Target, a bacterial (2Fe-2S)-binding protein: MSDCCSTNANPRNRQVTHCPECGERGKKVDRVTLKCLLRPKALRRLEADATFAFCKTPGCPVVYFGPILFRKEDIEVPVFQKSEGGEVPVCYCFGYTRQALRRKGEAGEGEAVVEEITRLVREGKCACEFRNPQGSCCLGNVRQVLGG

Starting design, a 94-residue minibinder: NEYIEKAEKILELEDEKEIKEALEELVEVLKEVLKEEGFSEEIIEEFVQYLEEFIVKKNEDYLVLAYKYFLRFSKNQELRREMSYVFKIMARAQ

Predicted complex (target, then binder):
Amino acid sequence: MSDCCSTNANPRNRQVTHCPECGERGKKVDRVTLKCLLRPKALRRLEADATFAFCKTPGCPVVYFGPILFRKEDIEVPVFQKSEGGEVPVCYCFGYTRQALRRKGEAGEGEAVVEEITRLVREGKCACEFRNPQGSCCLGNVRQVLGG
Amino acid sequence: NEYIEKAEKILELEDEKEIKEALEELVEVLKEVLKEEGFSEEIIEEFVQYLEEFIVKKNEDYLVLAYKYFLRFSKNQELRREMSYVFKIMARAQ
């Protein structure tokens, strides 16, 4: 279902489209993602019916923006776009870190990993809205790490 | 895995009473899974209580509380992945 006509007149539900810190356009993220991934103290600041977008900019400390801002220290897990380390998750649902994916790529197994994740996603077994700070599928990030 | 199969069968149900009963049965299976993983009785009771509130009140916040409570104590990455999938199903069932 697409709700392309859903315009919310409530001022606190206005869609903020550009990150106020870095100026880049964000991507809408579901509230359940914030509920799952915000640390308890930050979660208390999450208002009902507020809408948020995800900031993917690597150098920007903001992760979610809307009526208020949530920064990387407000998030339960390392955020792929905001962290460079080998142990940083790339595919949160299936447990692949940057280093794990790099090792698979070096072993000639990169495409097999992509195929496995694609199959599990097609079977509906991905829970990225609960696990991934961006609230969406990890495949683009996986391909990026493998040298796309 | 018995709990994944039980969760997936919930997706086939449309009747509210059948869904509620299936969710209650799933909670009992999840309780046993946590026992096998070595969770203390106190932790398991709190987890189950959150899920029972979710089922009775149809309030997603209790489901999220149960999920986050589980994540605080689990270090088993495979179980964390499988539980996330099960919770996604439970969220859709209500």

The site combined helical and loop residues of the target. In the starting design, binder helix 4 lay against target Val32, Lys35, Cys36, Leu38 and Phe130. Binder helix 5 met target Phe94, the loop from Gly124 to Ala127, and the helical residues Glu129 and Arg131. The surface therefore offered nonpolar patches, charged side chains and backbone groups available for hydrogen bonding.

All structures and outcomes described here were computed by structure prediction, and none was measured in an experiment. Each trial made one mutation in the parent sequence, meaning the best design up to that point, and the mutation was carried forward only if predicted binding became stronger.

## Trial 1: Lys68Tyr

Lys68Tyr, in binder helix 4, made predicted binding much weaker. The lysine had hydrogen bonded to the backbone of target Lys35 and Leu38 while resting against Cys36. The variant could not be placed reliably on the target, possibly because a rigid aromatic ring cannot reach backbone carbonyls as lysine's flexible, amine-tipped chain does.

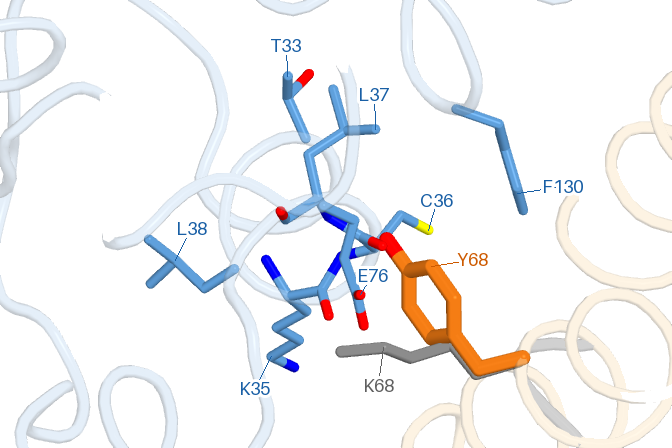
Lys68Tyr overlaid on the parent pose near target Lys35, Cys36 and Leu38, with the old side chain gray, the new one orange and target residues blue. In every panel, a dashed line is a polar contact in that particular model; the text follows the consensus of the predictions, so the two can differ.

## Trial 2: Glu60Ser

With Glu60Ser, also in helix 4, computed binding went down sharply. Glutamate had packed against target Val32, presumably through the nonpolar stem of its side chain. Serine may be too short to do so, although the variant's binding mode was too uncertain to show this.

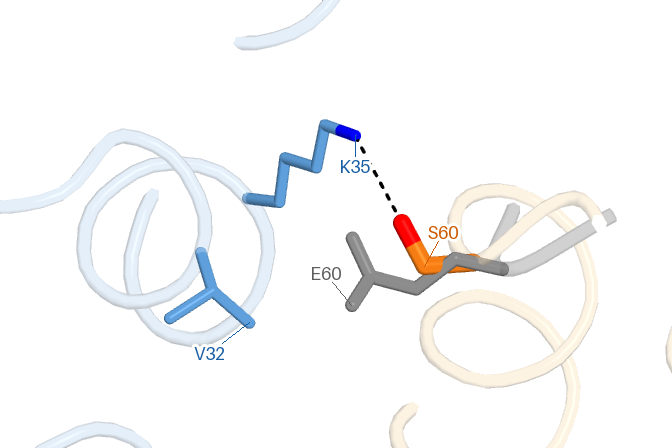
Glu60Ser beside target Val32 and Lys35.

## Trial 3: Glu60Gln

Glu60Gln weakened predicted binding. Glutamine has about the length that let glutamate reach target Val32, yet no dependable complex emerged. This suggested that the negative charge also mattered, perhaps because target Lys35 lay nearby.

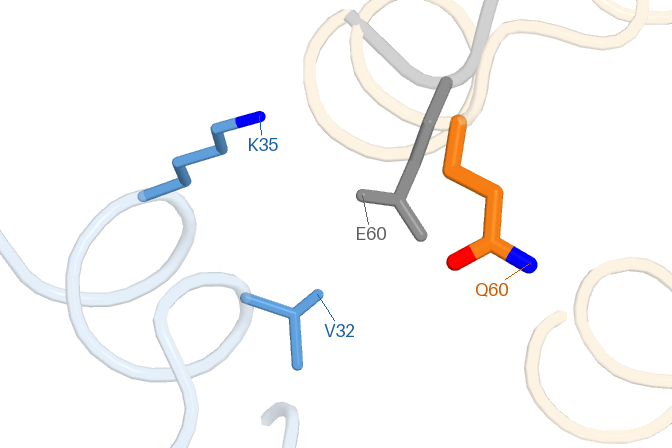
Glu60Gln with target Val32 and Lys35.

## Trial 4: Glu60Lys

The charge reversal Glu60Lys caused the modelled interface to deteriorate. Lysine has a long stem that could in principle cover target Val32, but it would bring a positive charge toward target Lys35. That repulsion remained an inference, since the variant's position on the target was unresolved.

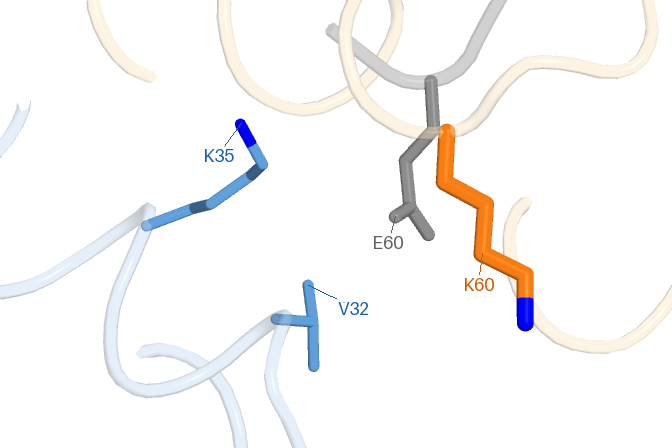
Glu60Lys near target Val32 and Lys35.

## Trial 5: Glu60Asp

After Glu60Asp, computed binding went down. Aspartate kept the charge on a chain one methylene shorter, and there was no trustworthy pose in which to check the contact with target Val32. Taken with the glutamine result, this suggested that position 60 needed both reach and negative charge.

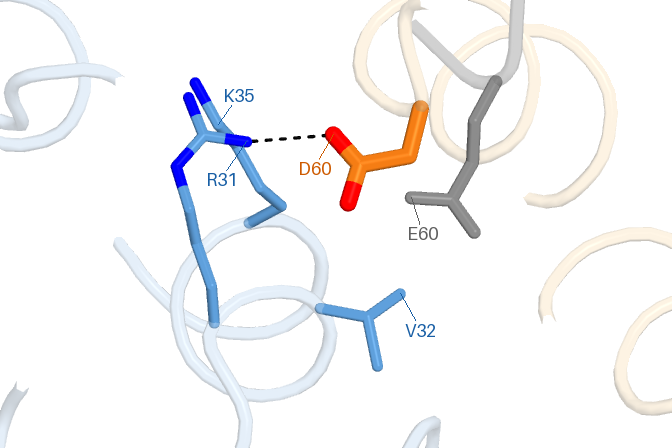
Glu60Asp alongside target Arg31, Val32 and Lys35.

## Trial 6: Tyr67Asn

Tyr67Asn, in helix 4, led to far weaker predicted binding. The tyrosine had lain against both Cys36 and Phe130 of the target, spanning separate helical segments. A small polar amide probably could not replace that broad surface, and the variant had no well-defined placement.

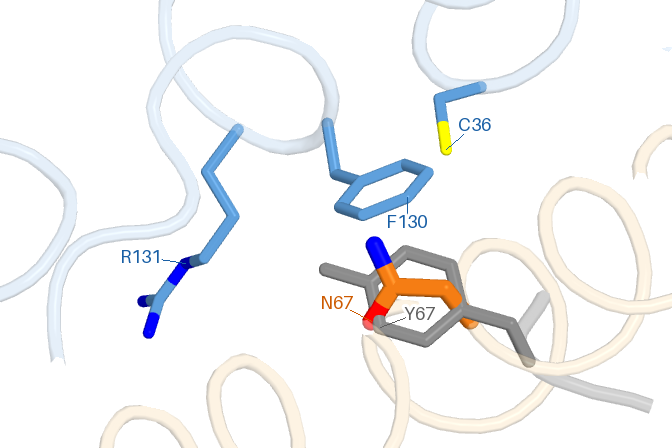
Tyr67Asn among target Cys36, Phe130 and Arg131.

## Trial 7: Lys68Leu

With Lys68Leu, the modelled interface deteriorated severely. Leucine might preserve some packing on target Cys36, but its side chain cannot donate hydrogen bonds to the backbone of Lys35 and Leu38. Its actual contacts could not be established. As with tyrosine, hydrophobic bulk seemed a poor substitute for the lysine amine.

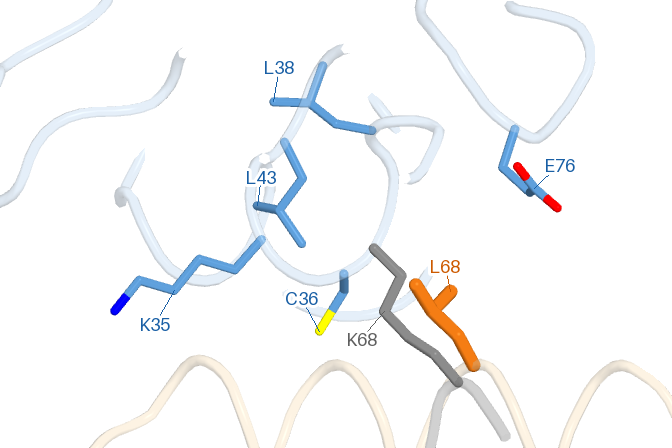
Lys68Leu with target Lys35, Cys36, Leu38, Leu43 and Glu76.

## Trial 8: Arg81Glu

Arg81Glu, in binder helix 5, sent computed binding steeply down. Arginine had rested on target Phe94, and an aromatic ring is generally a better partner for a flat, positive guanidinium group than for a carboxylate. The glutamate variant gave no reliable complex, and the starting design remained the parent sequence.

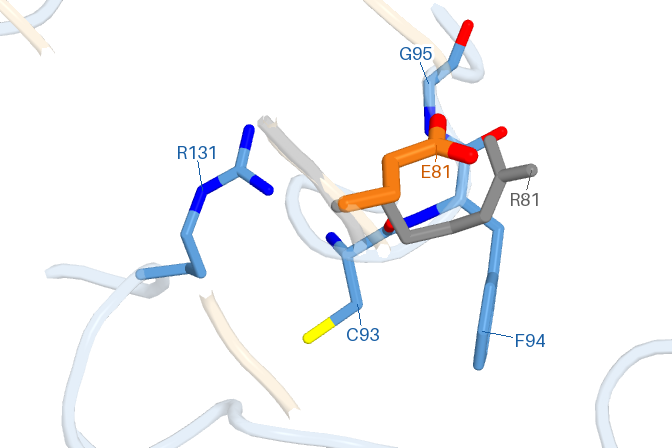
Arg81Glu overlaid on the parent pose near target Cys93, Phe94, Gly95 and Arg131.

## Trial 9: Ser84Ala

Ser84Ala, in helix 5, made predicted binding much stronger. Alanine packed against target Arg131 just as serine had, and the differences appeared elsewhere. Binder Glu8 gained a salt bridge with target Lys125, binder Arg81 reached target Arg131, and binder Phe87 met target Phe130, while binder Tyr85 lost its contact with target Gly124.

Alanine favors helix formation more than serine and has no hydroxyl to strip of water on burial. Either property could have helped helix 5 settle against the site. The mutation was carried forward into the parent sequence.

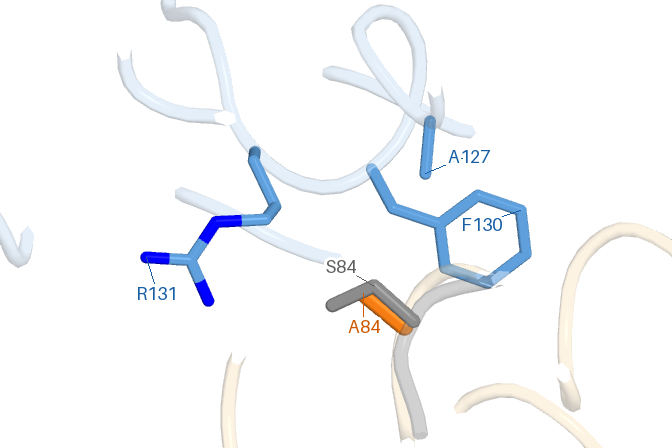
Ser84Ala facing target Ala127, Phe130 and Arg131.

## Trial 10: Arg81Ile

Arg81Ile brought computed binding down relative to the new parent sequence. Arginine had by now been contacting target Phe94, Gly95 and Arg131, of which isoleucine kept only Phe94. Binder Phe87 and Lys88 also lost their packing on target Phe130, and binder Lys68 lost a hydrogen bond to the backbone of target Cys36. The shorter, branched side chain apparently covered too little of this patch.

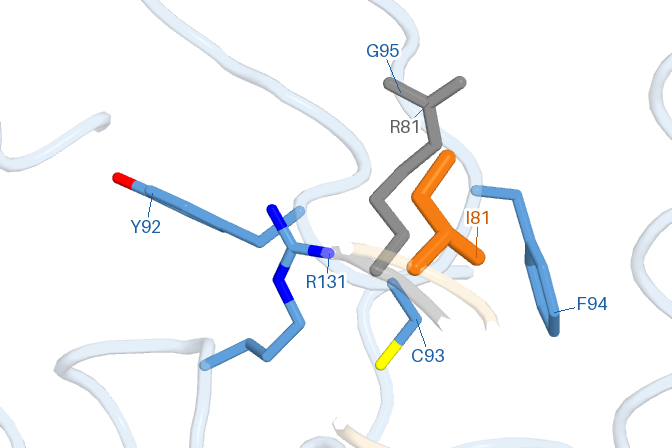
Arg81Ile near target Phe94, Gly95 and Arg131.

## Trial 11: Glu8Ala

Following Glu8Ala, in binder helix 1, the modelled interface deteriorated greatly. The salt bridge with target Lys125 disappeared, and alanine made no consistent contact in its place. Binder Lys88 lost its hydrogen bond to the backbone of target Gly124 and paired with target Glu129, while binder Arg92 lost its own salt bridge to that residue. Glu8 may thus have helped keep the target loop aligned with helix 5.

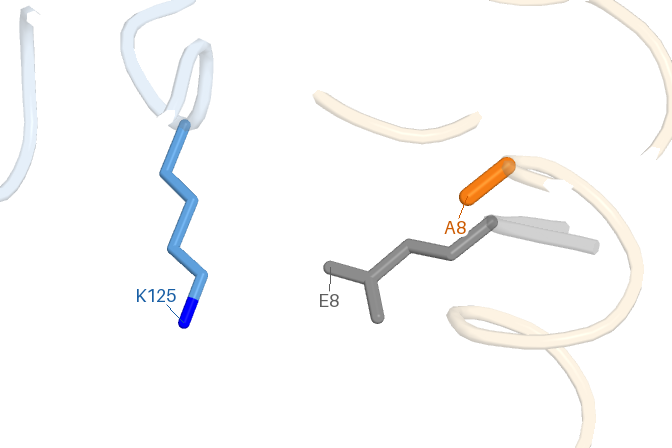
Glu8Ala opposite target Lys125.

## Trial 12: Arg92His

Arg92His, near the end of helix 5, gave weaker predicted binding. Arginine had formed a salt bridge with target Glu129, whereas histidine, shorter and mostly neutral, found no lasting partner. The hydrogen bond from binder Lys68 to the backbone of target Cys36 also went, but the missing charge pair was the most direct explanation.

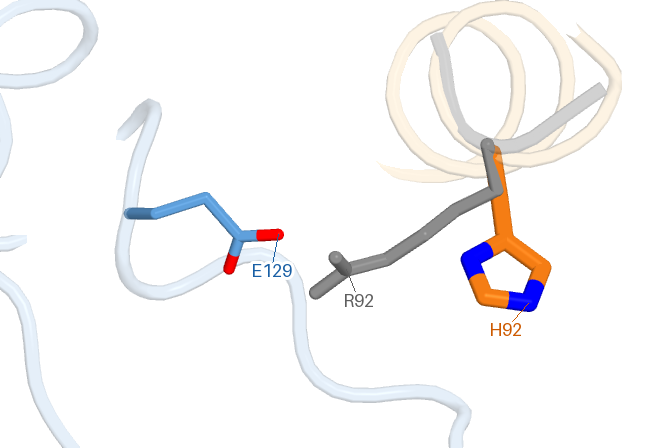
Arg92His opposite target Glu129.

## Trial 13: Ala84Leu

With Ala84Leu, computed binding dropped a long way. Alanine had sat against target Arg131, and the leucine variant could not be positioned with any certainty. Crowding was a plausible cause: a spot that suits a methyl group may have no room for a larger nonpolar side chain.

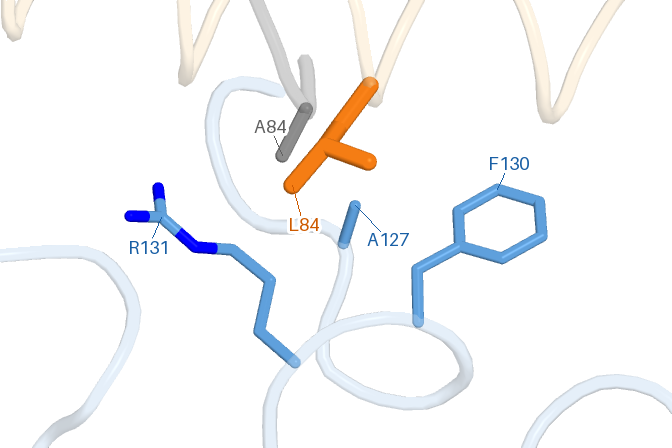
Ala84Leu facing target Ala127, Phe130 and Arg131.

## Trial 14: Tyr85Glu

Tyr85Glu, in helix 5, left predicted binding far weaker. The tyrosine had packed against target Lys125. Although glutamate could in principle pair with that lysine, no convincing bound arrangement resulted. Binder Glu8 already supplied such a partner, so position 85 may have been more useful as a flat surface for the lysine's stem.

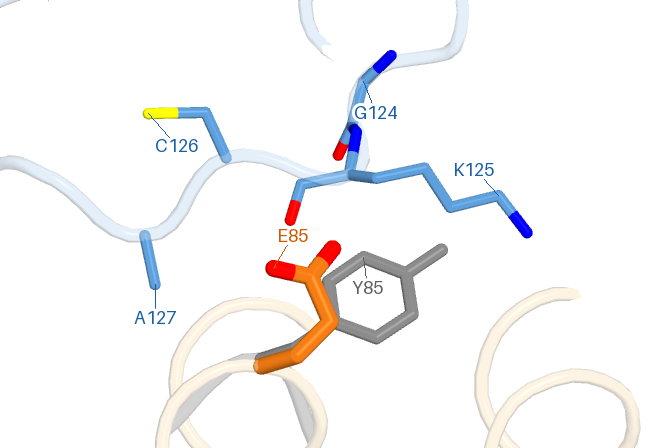
Tyr85Glu overlaid on the parent pose beside target Gly124, Lys125, Cys126 and Ala127.

## Trial 15: Arg81His

Arg81His produced a large deterioration in the modelled interface. Like isoleucine, histidine retained target Phe94 but lost Gly95 and Arg131, and this time binder Lys88 lost its hydrogen bond to the backbone of target Gly124. All the replacements at position 81 were consistent with a need for arginine's length and positive charge. The contacts did not clearly explain why histidine cost more than isoleucine.

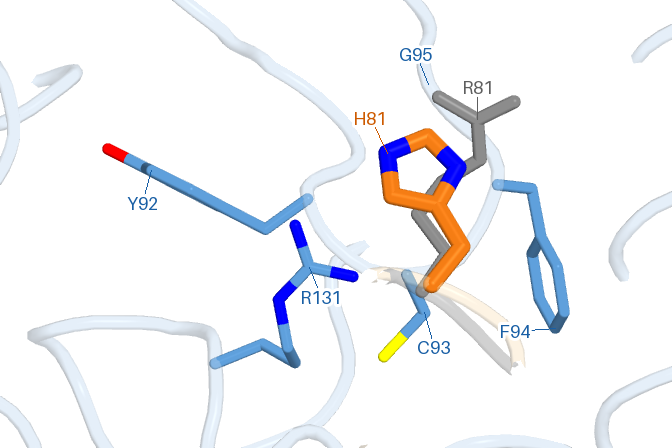
Arg81His near target Phe94, Gly95 and Arg131.

## Trial 16: Lys88Tyr

After Lys88Tyr, in helix 5, computed binding went down heavily. Lysine had hydrogen bonded to the backbone of target Gly124 and Cys126 while running alongside Ala127, Glu129 and Phe130. The variant's binding mode was left undefined. As at position 68, a bulky ring probably could not mimic a slender chain delivering an amine to the backbone.

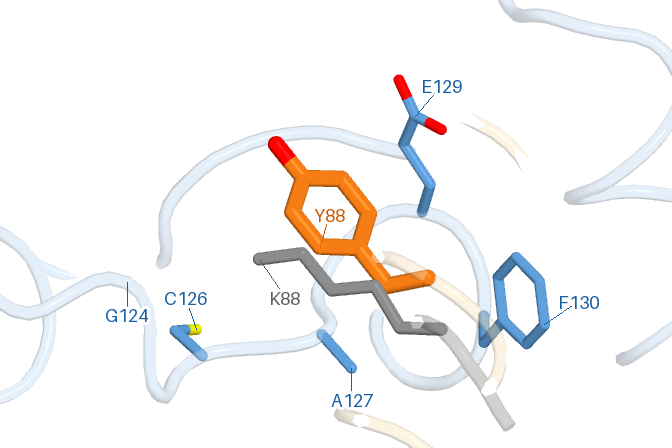
Lys88Tyr among target Gly124, Cys126, Ala127, Glu129 and Phe130.

## Trial 17: Ala91Leu

With Ala91Leu, in helix 5, the modelled interface improved. Alanine had only grazed target Phe130, whereas leucine packed against it, probably burying more of the nonpolar ring. Elsewhere, binder Glu60 gained packing and a salt bridge with target Lys35, while binder Lys68 lost its hydrogen bond to the backbone of target Cys36 and its salt bridge with target Glu76. The mutation joined Ser84Ala in the parent sequence.

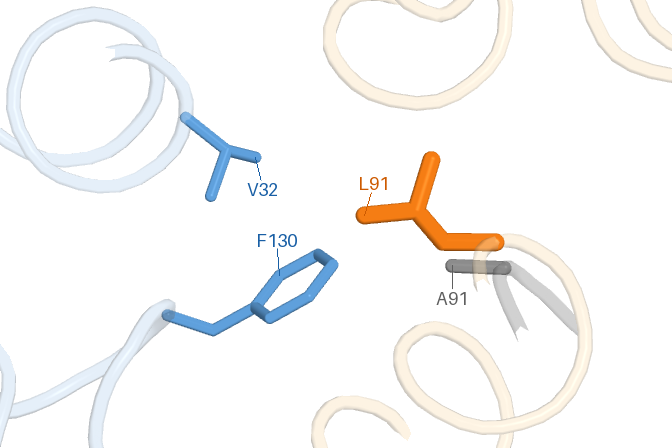
Ala91Leu with target Val32 and Phe130.

## Trial 18: Glu60Pro

Glu60Pro made predicted binding weaker. Glutamate had packed against target Val32 and Lys35 and formed a salt bridge with the latter, while proline held no persistent contact. Binder Lys68 regained its salt bridge with target Glu76, evidently without making up the loss. The result again pointed to a long acidic side chain, and the parent sequence kept Glu60.

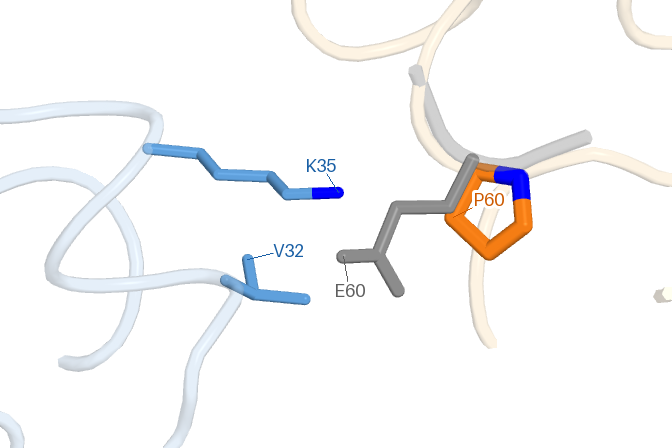
Glu60Pro beside target Val32 and Lys35.

## The final design and what the target favored

The best design was Ser84Ala/Ala91Leu, which had a confidently modelled interface and much stronger predicted binding than the starting design.

Final sequence: NEYIEKAEKILELEDEKEIKEALEELVEVLKEVLKEEGFSEEIIEEFVQYLEEFIVKKNEDYLVLAYKYFLRFSKNQELRREMAYVFKIMLRAQ

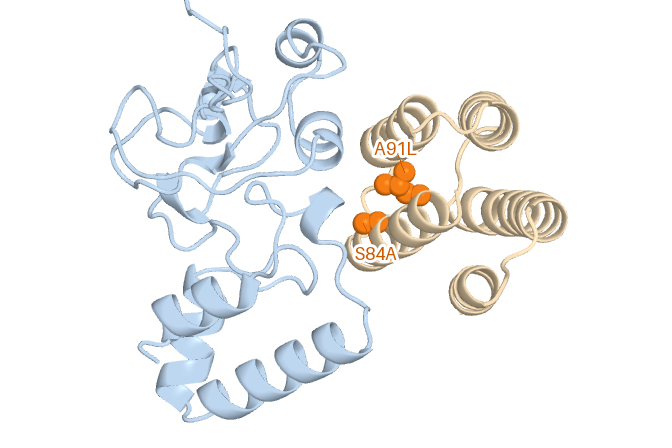
The whole final complex, with the target pale blue, the binder pale orange and the side chains changed by Ser84Ala/Ala91Leu as orange spheres.

The predictions favored nonpolar side chains sized to the space available. Binder Tyr67, Phe87 and Leu91 gathered around target Phe130, and binder Tyr85 lay against target Lys125. At position 84, facing target Arg131, small nonpolar alanine did far better than either serine or leucine.

Around that packing, the predictions favored long charged side chains. Binder Lys68 and Lys88 hydrogen bonded to the target backbone, and binder Arg81 covered target Cys93 and Phe94 in the final model. Binder Glu8 paired with target Lys125, Glu60 and Asp61 with target Lys35, and Arg92 with target Glu129. Binder Asp61, Phe87 and Val64, the last packed against target Lys35 and Cys36, were never mutated, so their roles rested on modelled contacts alone.

The changes to avoid, by these predictions, were trading the backbone-binding lysines for hydrophobic or aromatic bulk, replacing the interface tyrosines with smaller polar residues, putting a large side chain at position 84, and shortening or removing the charged side chains at positions 8, 60, 81 and 92.